User: The target is a GFA family protein from an unclassified Novosphingobium.

Target sequence: MTEDVLRGECYCRAVAYSVPDRFAYALICHCHDCQRTTGSAFKPFAGIAADVVSVERGAEHIRRLGDAANHNAFCGQCGSQLWAIVRDGAFAHVTLGTLTSPPTTRPSAHIFVRSQAPWHVIADDLPRYEEFPEG

Starting nanobody, numbered sequentially: QVQLQESGGGLVQPGGSLRLSCIASGRTSSIKVMGWFRQVPGKERTFVSGIDLISDDTYYVNSVKGRFTISRDRAKNTVYLQMNSLKPEDTAVYYCAAGKDFWWFGYWGQGTQVTVSS

The two are predicted to dock like this:
Amino acid sequence: MTEDVLRGECYCRAVAYSVPDRFAYALICHCHDCQRTTGSAFKPFAGIAADVVSVERGAEHIRRLGDAANHNAFCGQCGSQLWAIVRDGAFAHVTLGTLTSPPTTRPSAHIFVRSQAPWHVIADDLPRYEEFPEG
Amino acid sequence: QVQLQESGGGLVQPGGSLRLSCIASGRTSSIKVMGWFRQVPGKERTFVSGIDLISDDTYYVNSVKGRFTISRDRAKNTVYLQMNSLKPEDTAVYYCAAGKDFWWFGYWGQGTQVTVSS
């Protein structure tokens, strides 16, 4: 079977991207940086190799906060956070709310619950971690 | 439990090559990813490369892309890191790691020293 392609875009639709439907993991992060970059209680995201994220439209509108190896990528026109590049360029964390195609991978846990917004209540049964699991 | 044993470290000149190996033993059915981290004294361990044991997808930090190759021998429960075009900044203790996914490495080896010195 051919590998399905997921599509995503920013709020104003100036930026469009695609990724293979092969996320390695998906999580809901409650850290303060994820709250501030999304303007939300948490960031649902999915991790994939950084080099398979393909910009389909609007590359000139993408603004990056950070350096080439570790940054947040936003649409410079509307502010949507599209992904973050993390672990020194090894992974992209795609912001799930910007996908317009449903991924087969779903979030499996909440992380950084230590920083959970005081006005939000987690209502699902997923595992919760104060930071990352030890190991 | 899972035990990891690294080998293959050593002293090499800039531009040289080394091949690290990591053998996994014990309850290996509980791990789905393996990878390599490295640590310079006084700093935290940092990710270098990983492999998904189900899909065989591979991952590399920018500083090693094109120079390092991770691979595995499924029959031997062994993961390799081929390190080419080595630079002094690659000097570190390299640790093999394994876990359920790339955000949860629960098992670690003892480390093997790689020294790149002119």

Advisor: All structures and binding outcomes here come from computational prediction, not measurement.

User: The first trial is G106R in the binder's CDR3, where glycine grazes target G135. Would that be an upgrade for binding?

Advisor: No, the prediction is more of a wash. Arginine finds no lasting partner, which may explain the indifference. The starting design remains the incumbent.

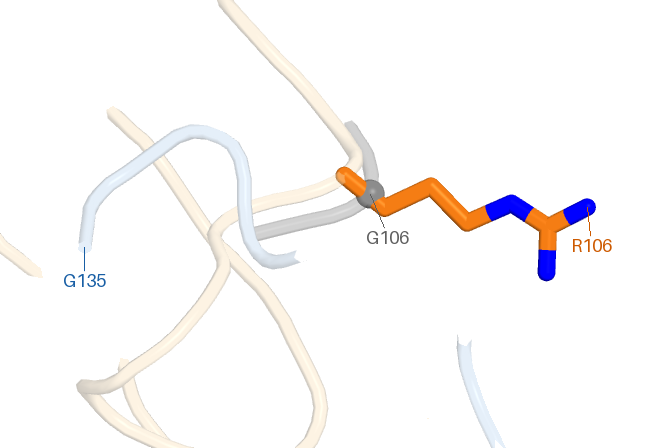
G106R near target G135, with the old side chain gray, the new one orange and target residues blue. Throughout, dashed lines are the polar contacts of just the one model drawn; only those that persist from model to model count as bonds in the text.

User: Suppose D101L/W103F were introduced into CDR3. D101 has no steady contact, while W103 rests against target Y25, L27, Y129, F132 and P133. What would happen to binding?

Advisor: It is predicted to weaken sharply, and no reliable pose emerges. Shrinking the ring may matter, but this trial cannot separate the mutations.

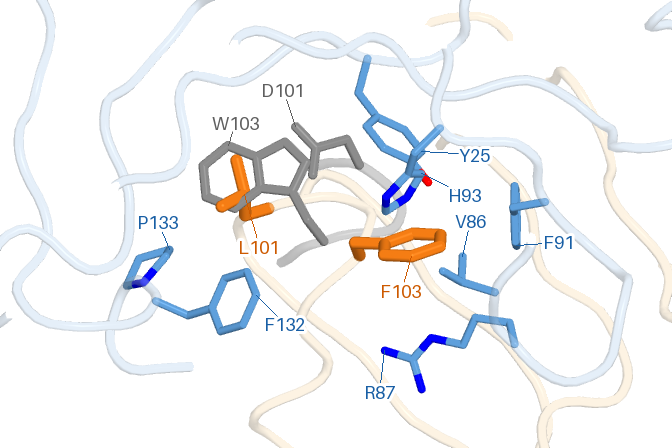
D101L/W103F with target Y25, R87, F91, F132 and P133.

User: In CDR3, W104 lies against target P133, and F105 brushes target R87 and G135. How would binding shift with W104M/F105W?

Advisor: It is predicted to strengthen, making this the incumbent. M104 settles against target Y129, while W105 lightly touches target R87, E134 and G135. Flexible methionine may fit better beside the tyrosine, though neither mutation can take the credit alone.

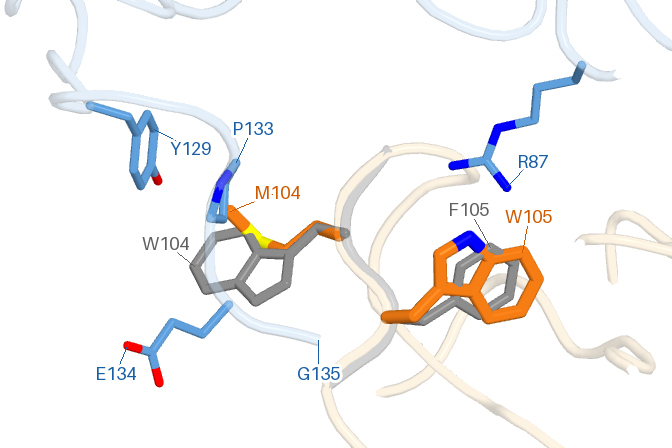
W104M/F105W with target R87, Y129, P133, E134 and G135.

User: Y59 in CDR2 packs against target A49 and F91. Will the target be bound less tightly after Y59K?

Advisor: Yes, much less tightly in the prediction, which cannot place the binder confidently. A charged, flexible lysine is probably a poor substitute for a ring on this nonpolar patch.

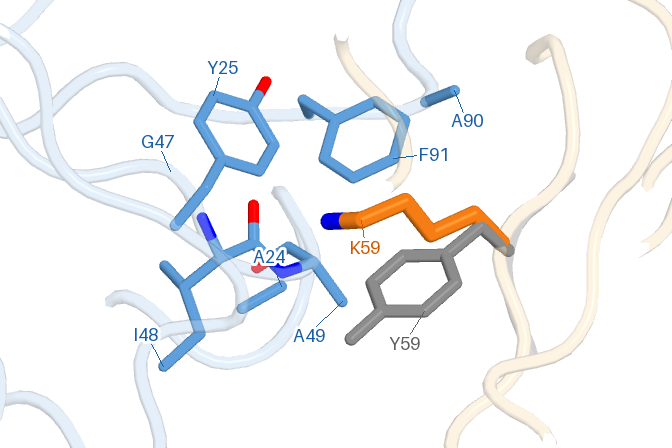
Y59K overlaid on the incumbent's pose, with target A49, A90 and F91.

User: Suppose someone swapped in Y59H/G106Q. Y59 sits on target A49 and F91, and G106 now has no steady partner. Is that an upgrade?

Advisor: No, a large predicted downgrade. H59 keeps the same neighbors, Q106 engages nothing, and binder N62 gains packing against target D88. These contacts don't explain the loss, though smaller, more polar histidine may cover the patch less well.

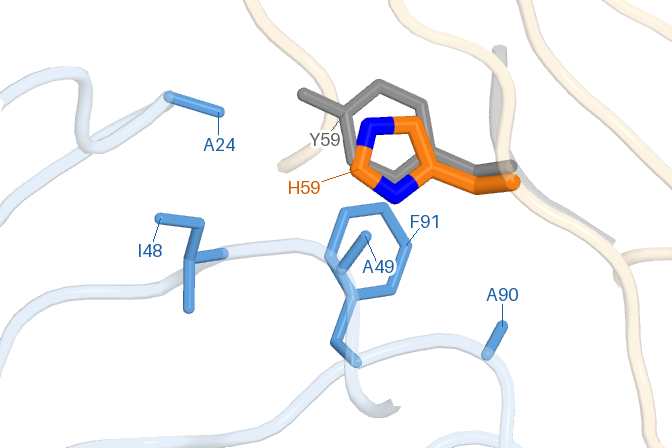
Y59H with target A24, I48, A49, A90 and F91.

User: F102 in CDR3 nestles against target A24, Y25 and F91, with a backbone hydrogen bond to target R87. M104 meets target Y129. What would F102V/M104F do to binding?

Advisor: The model expects it to weaken greatly. V102 keeps target Y25 and F91 but loses A24 and the hydrogen bond. F104 moves to target P133, and binder W103 trades target Y129 for H93. Valine may underfill its site, although either mutation could be responsible.

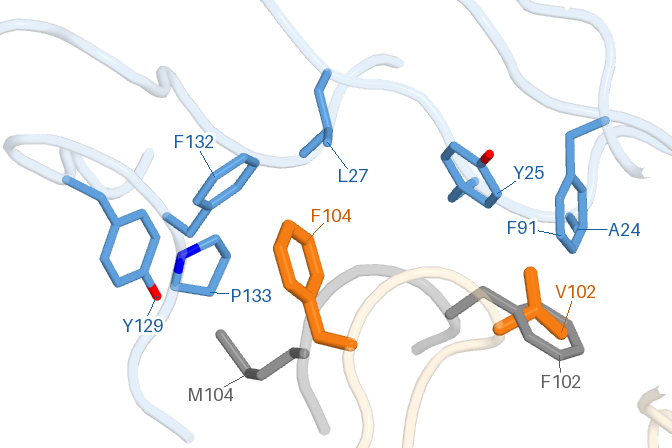
F102V/M104F with target A24, Y25, F91, Y129 and P133.

User: How would binding shift with Y59H/F102M, replacing two rings that both lean on target F91?

Advisor: It is expected to fall steeply, with no dependable pose. Disturbing both contacts with target F91 may be costly, but their shares are unknown.

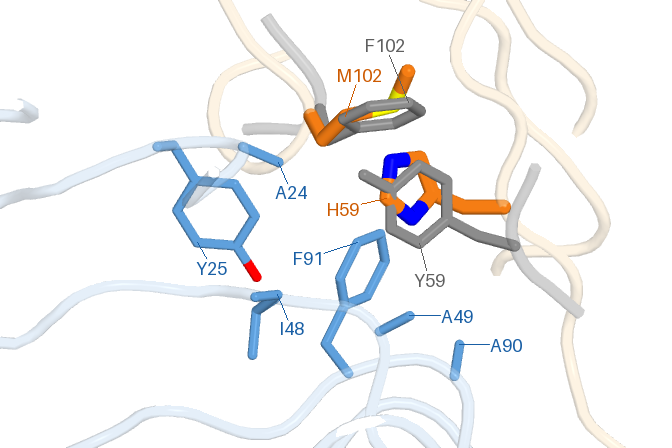
Y59H/F102M with target A24, Y25, A49 and F91.

User: Will the target be bound less tightly after F102M alone, at the site touching target A24, Y25, F91 and R87?

Advisor: Yes, far less tightly, as modelled, although methionine keeps all those contacts. Elsewhere, binder K65 loses its hydrogen bond to target G89, binder W103 exchanges target Y129 for R87 and H93, and binder D101 meets target Y25. A flat, rigid ring at 102 may hold the surrounding interface in register.

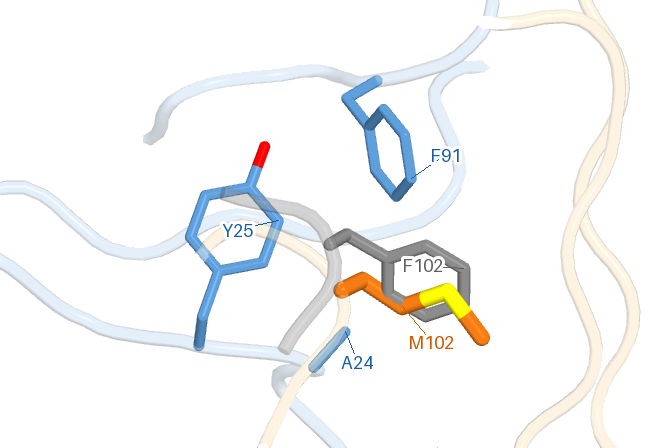
F102M with target A24, Y25 and F91.

User: Would W103F/M104W be an upgrade? In the incumbent, W103 spans target Y25, L27, A109, Y129, F132 and P133, and M104 also touches Y129.

Advisor: No, a steep downgrade is predicted. F103 gives up target A109 and Y129 while gaining I111, and W104 turns toward target P133, E134 and G135. Neither now holds Y129, which plausibly contributes.

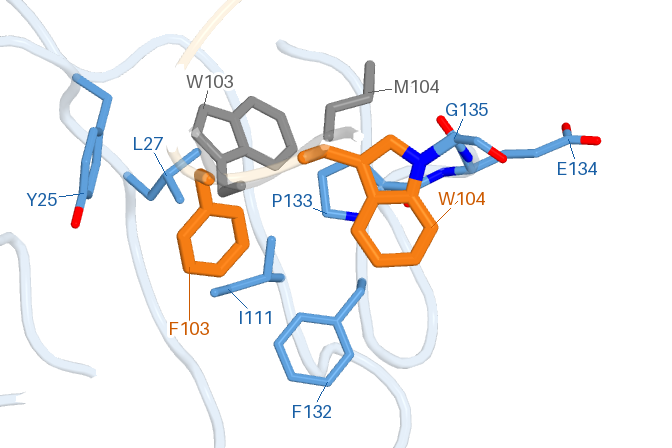
W103F/M104W with target Y25, L27, I111, F132 and P133.

User: Suppose only W103F were introduced, at that same broad patch from target Y25 and L27 across to Y129. What would happen?

Advisor: Predicted binding weakens, though less than with the paired mutations. Phenylalanine retains target Y25, L27, F132 and P133 but misses A109 and Y129. Tryptophan's larger ring system seems needed to bridge the patch.

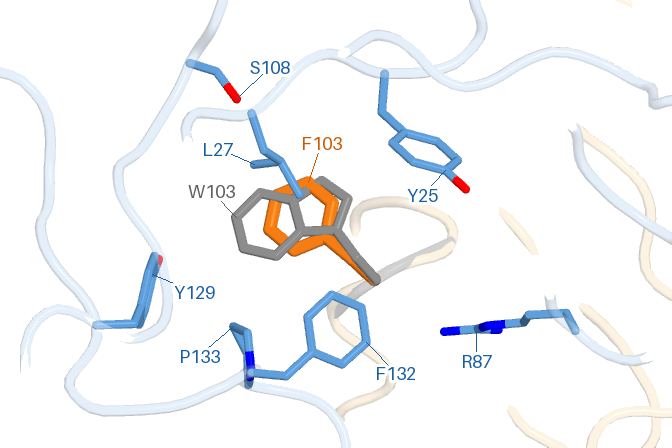
W103F with target Y25, L27, Y129, F132 and P133.

User: How would binding shift with W103F/G106A, changing that tryptophan along with a glycine that has no steady contact?

Advisor: A large drop is predicted. F103 holds only target L27, I111 and F132, and A106 finds no partner. Since this is worse than W103F alone, alanine may constrain the loop, although arginine was tolerated there in the starting design.

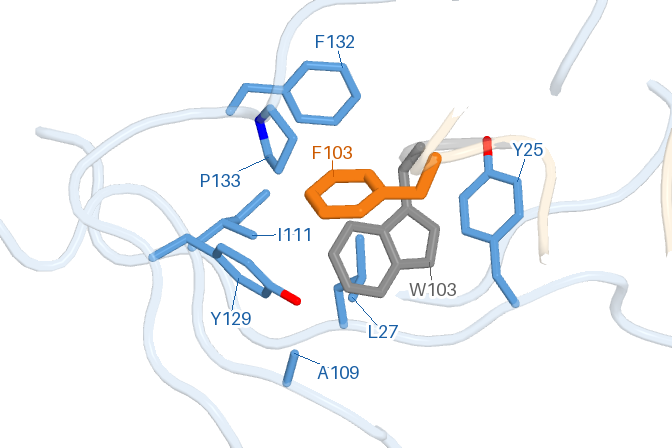
W103F with target Y25, L27, I111, Y129 and F132.

User: Binder D101 only skims target A24. Will the target be bound less tightly after D101V?

Advisor: Yes, the computed binding is much weaker. Valine makes no lasting contact, and so small a change in contacts doesn't explain the result. Aspartate may help shape CDR3 in a way that branched, nonpolar valine cannot.

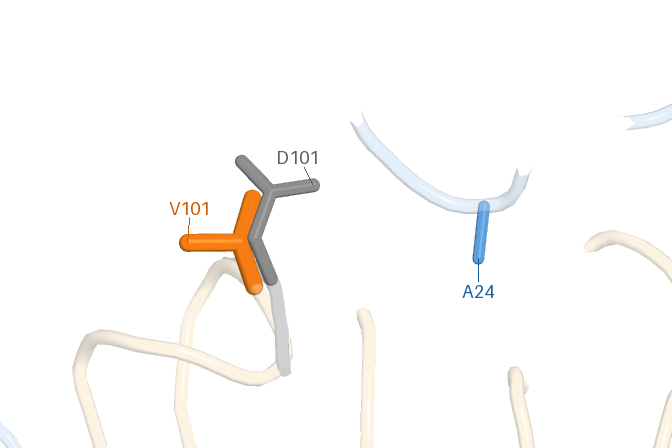
D101V with target A24.

User: D57 in CDR2 forms a salt bridge with target R22. Would swapping in D57Y be an upgrade?

Advisor: Yes, a predicted upgrade, and it becomes the incumbent, retaining W104M/F105W. Tyrosine lies against target R22 and hydrogen bonds to target E3. Packing and longer reach apparently make up for the lost charge pair.

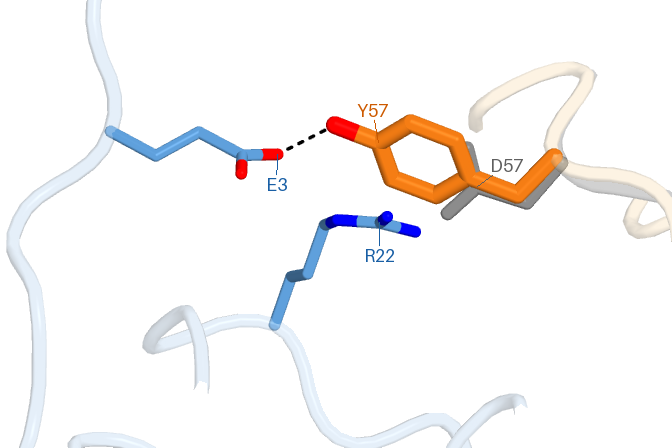
D57Y with target E3 and R22.

User: Suppose Y59E/F102L were introduced. Y59 covers target A49 and F91, while F102 contacts target A24, Y25, F91 and R87. What would happen to binding?

Advisor: It is expected to weaken severely, leaving no trustworthy pose. A charge on the nonpolar patch and the loss of both rings are plausible causes that cannot be separated here.

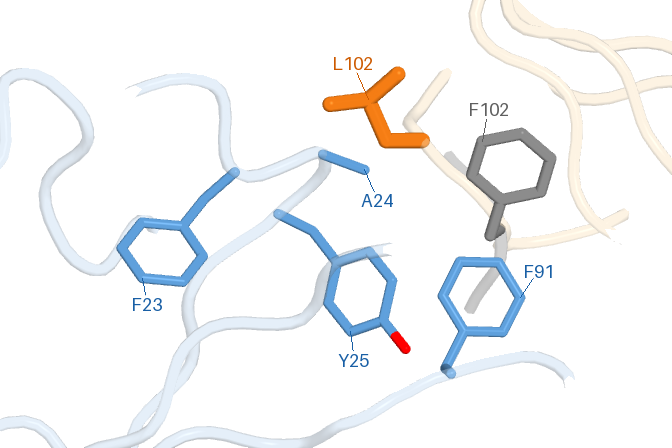
F102L overlaid on the incumbent's pose, with target F23, A24, Y25 and F91.

User: Y57 rests on target R22 and hydrogen bonds to target E3. How would binding shift with Y57R?

Advisor: It is predicted to barely move, so the incumbent stays. Arginine loses the bond to E3 and brings like charge near R22, yet still packs against it. That suggests packing matters more than charge here.

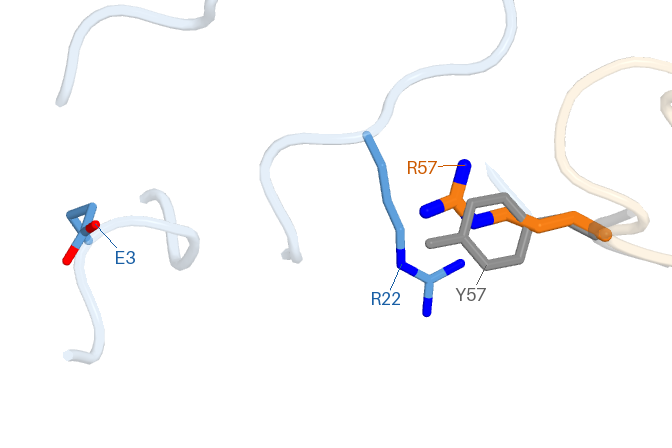
Y57R with target E3 and R22.

User: Which design is best overall, and what does this target want from a binder?

Advisor: The best carries D57Y/W104M/F105W. It is predicted to bind far better than the start, with a confidently modelled interface.

Final sequence: QVQLQESGGGLVQPGGSLRLSCIASGRTSSIKVMGWFRQVPGKERTFVSGIDLISDYTYYVNSVKGRFTISRDRAKNTVYLQMNSLKPEDTAVYYCAAGKDFWMWGYWGQGTQVTVSS

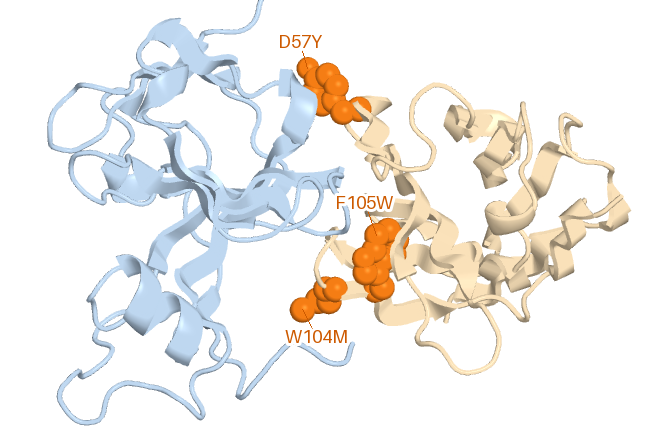
The final complex, with the target pale blue, the binder pale orange and side chains that differ from the start as orange spheres.

The predictions favor an aromatic core on the binder: Y59 against target A49 and F91, F102 against target A24, Y25 and F91, and W103 spanning target Y25, L27, Y129 and P133. Beside it, they favor M104, which meets target Y129, paired with W105. Binder position 57 suits a long side chain, tyrosine or arginine, lying along target R22.

The binder's framework also contributes, with F47 on target R87, A90 and F91, V61 on target D88, and N62 and K65 hydrogen bonding to the backbone of target D88 and G89. These positions were never varied, so their preferences are unknown.

The predictions argue against charge at binder position 59, nonaromatic residues at 102, a smaller ring at 103, and nonpolar replacements for D101, despite its slight contact. Nothing tried at 106 offers a reason to replace glycine.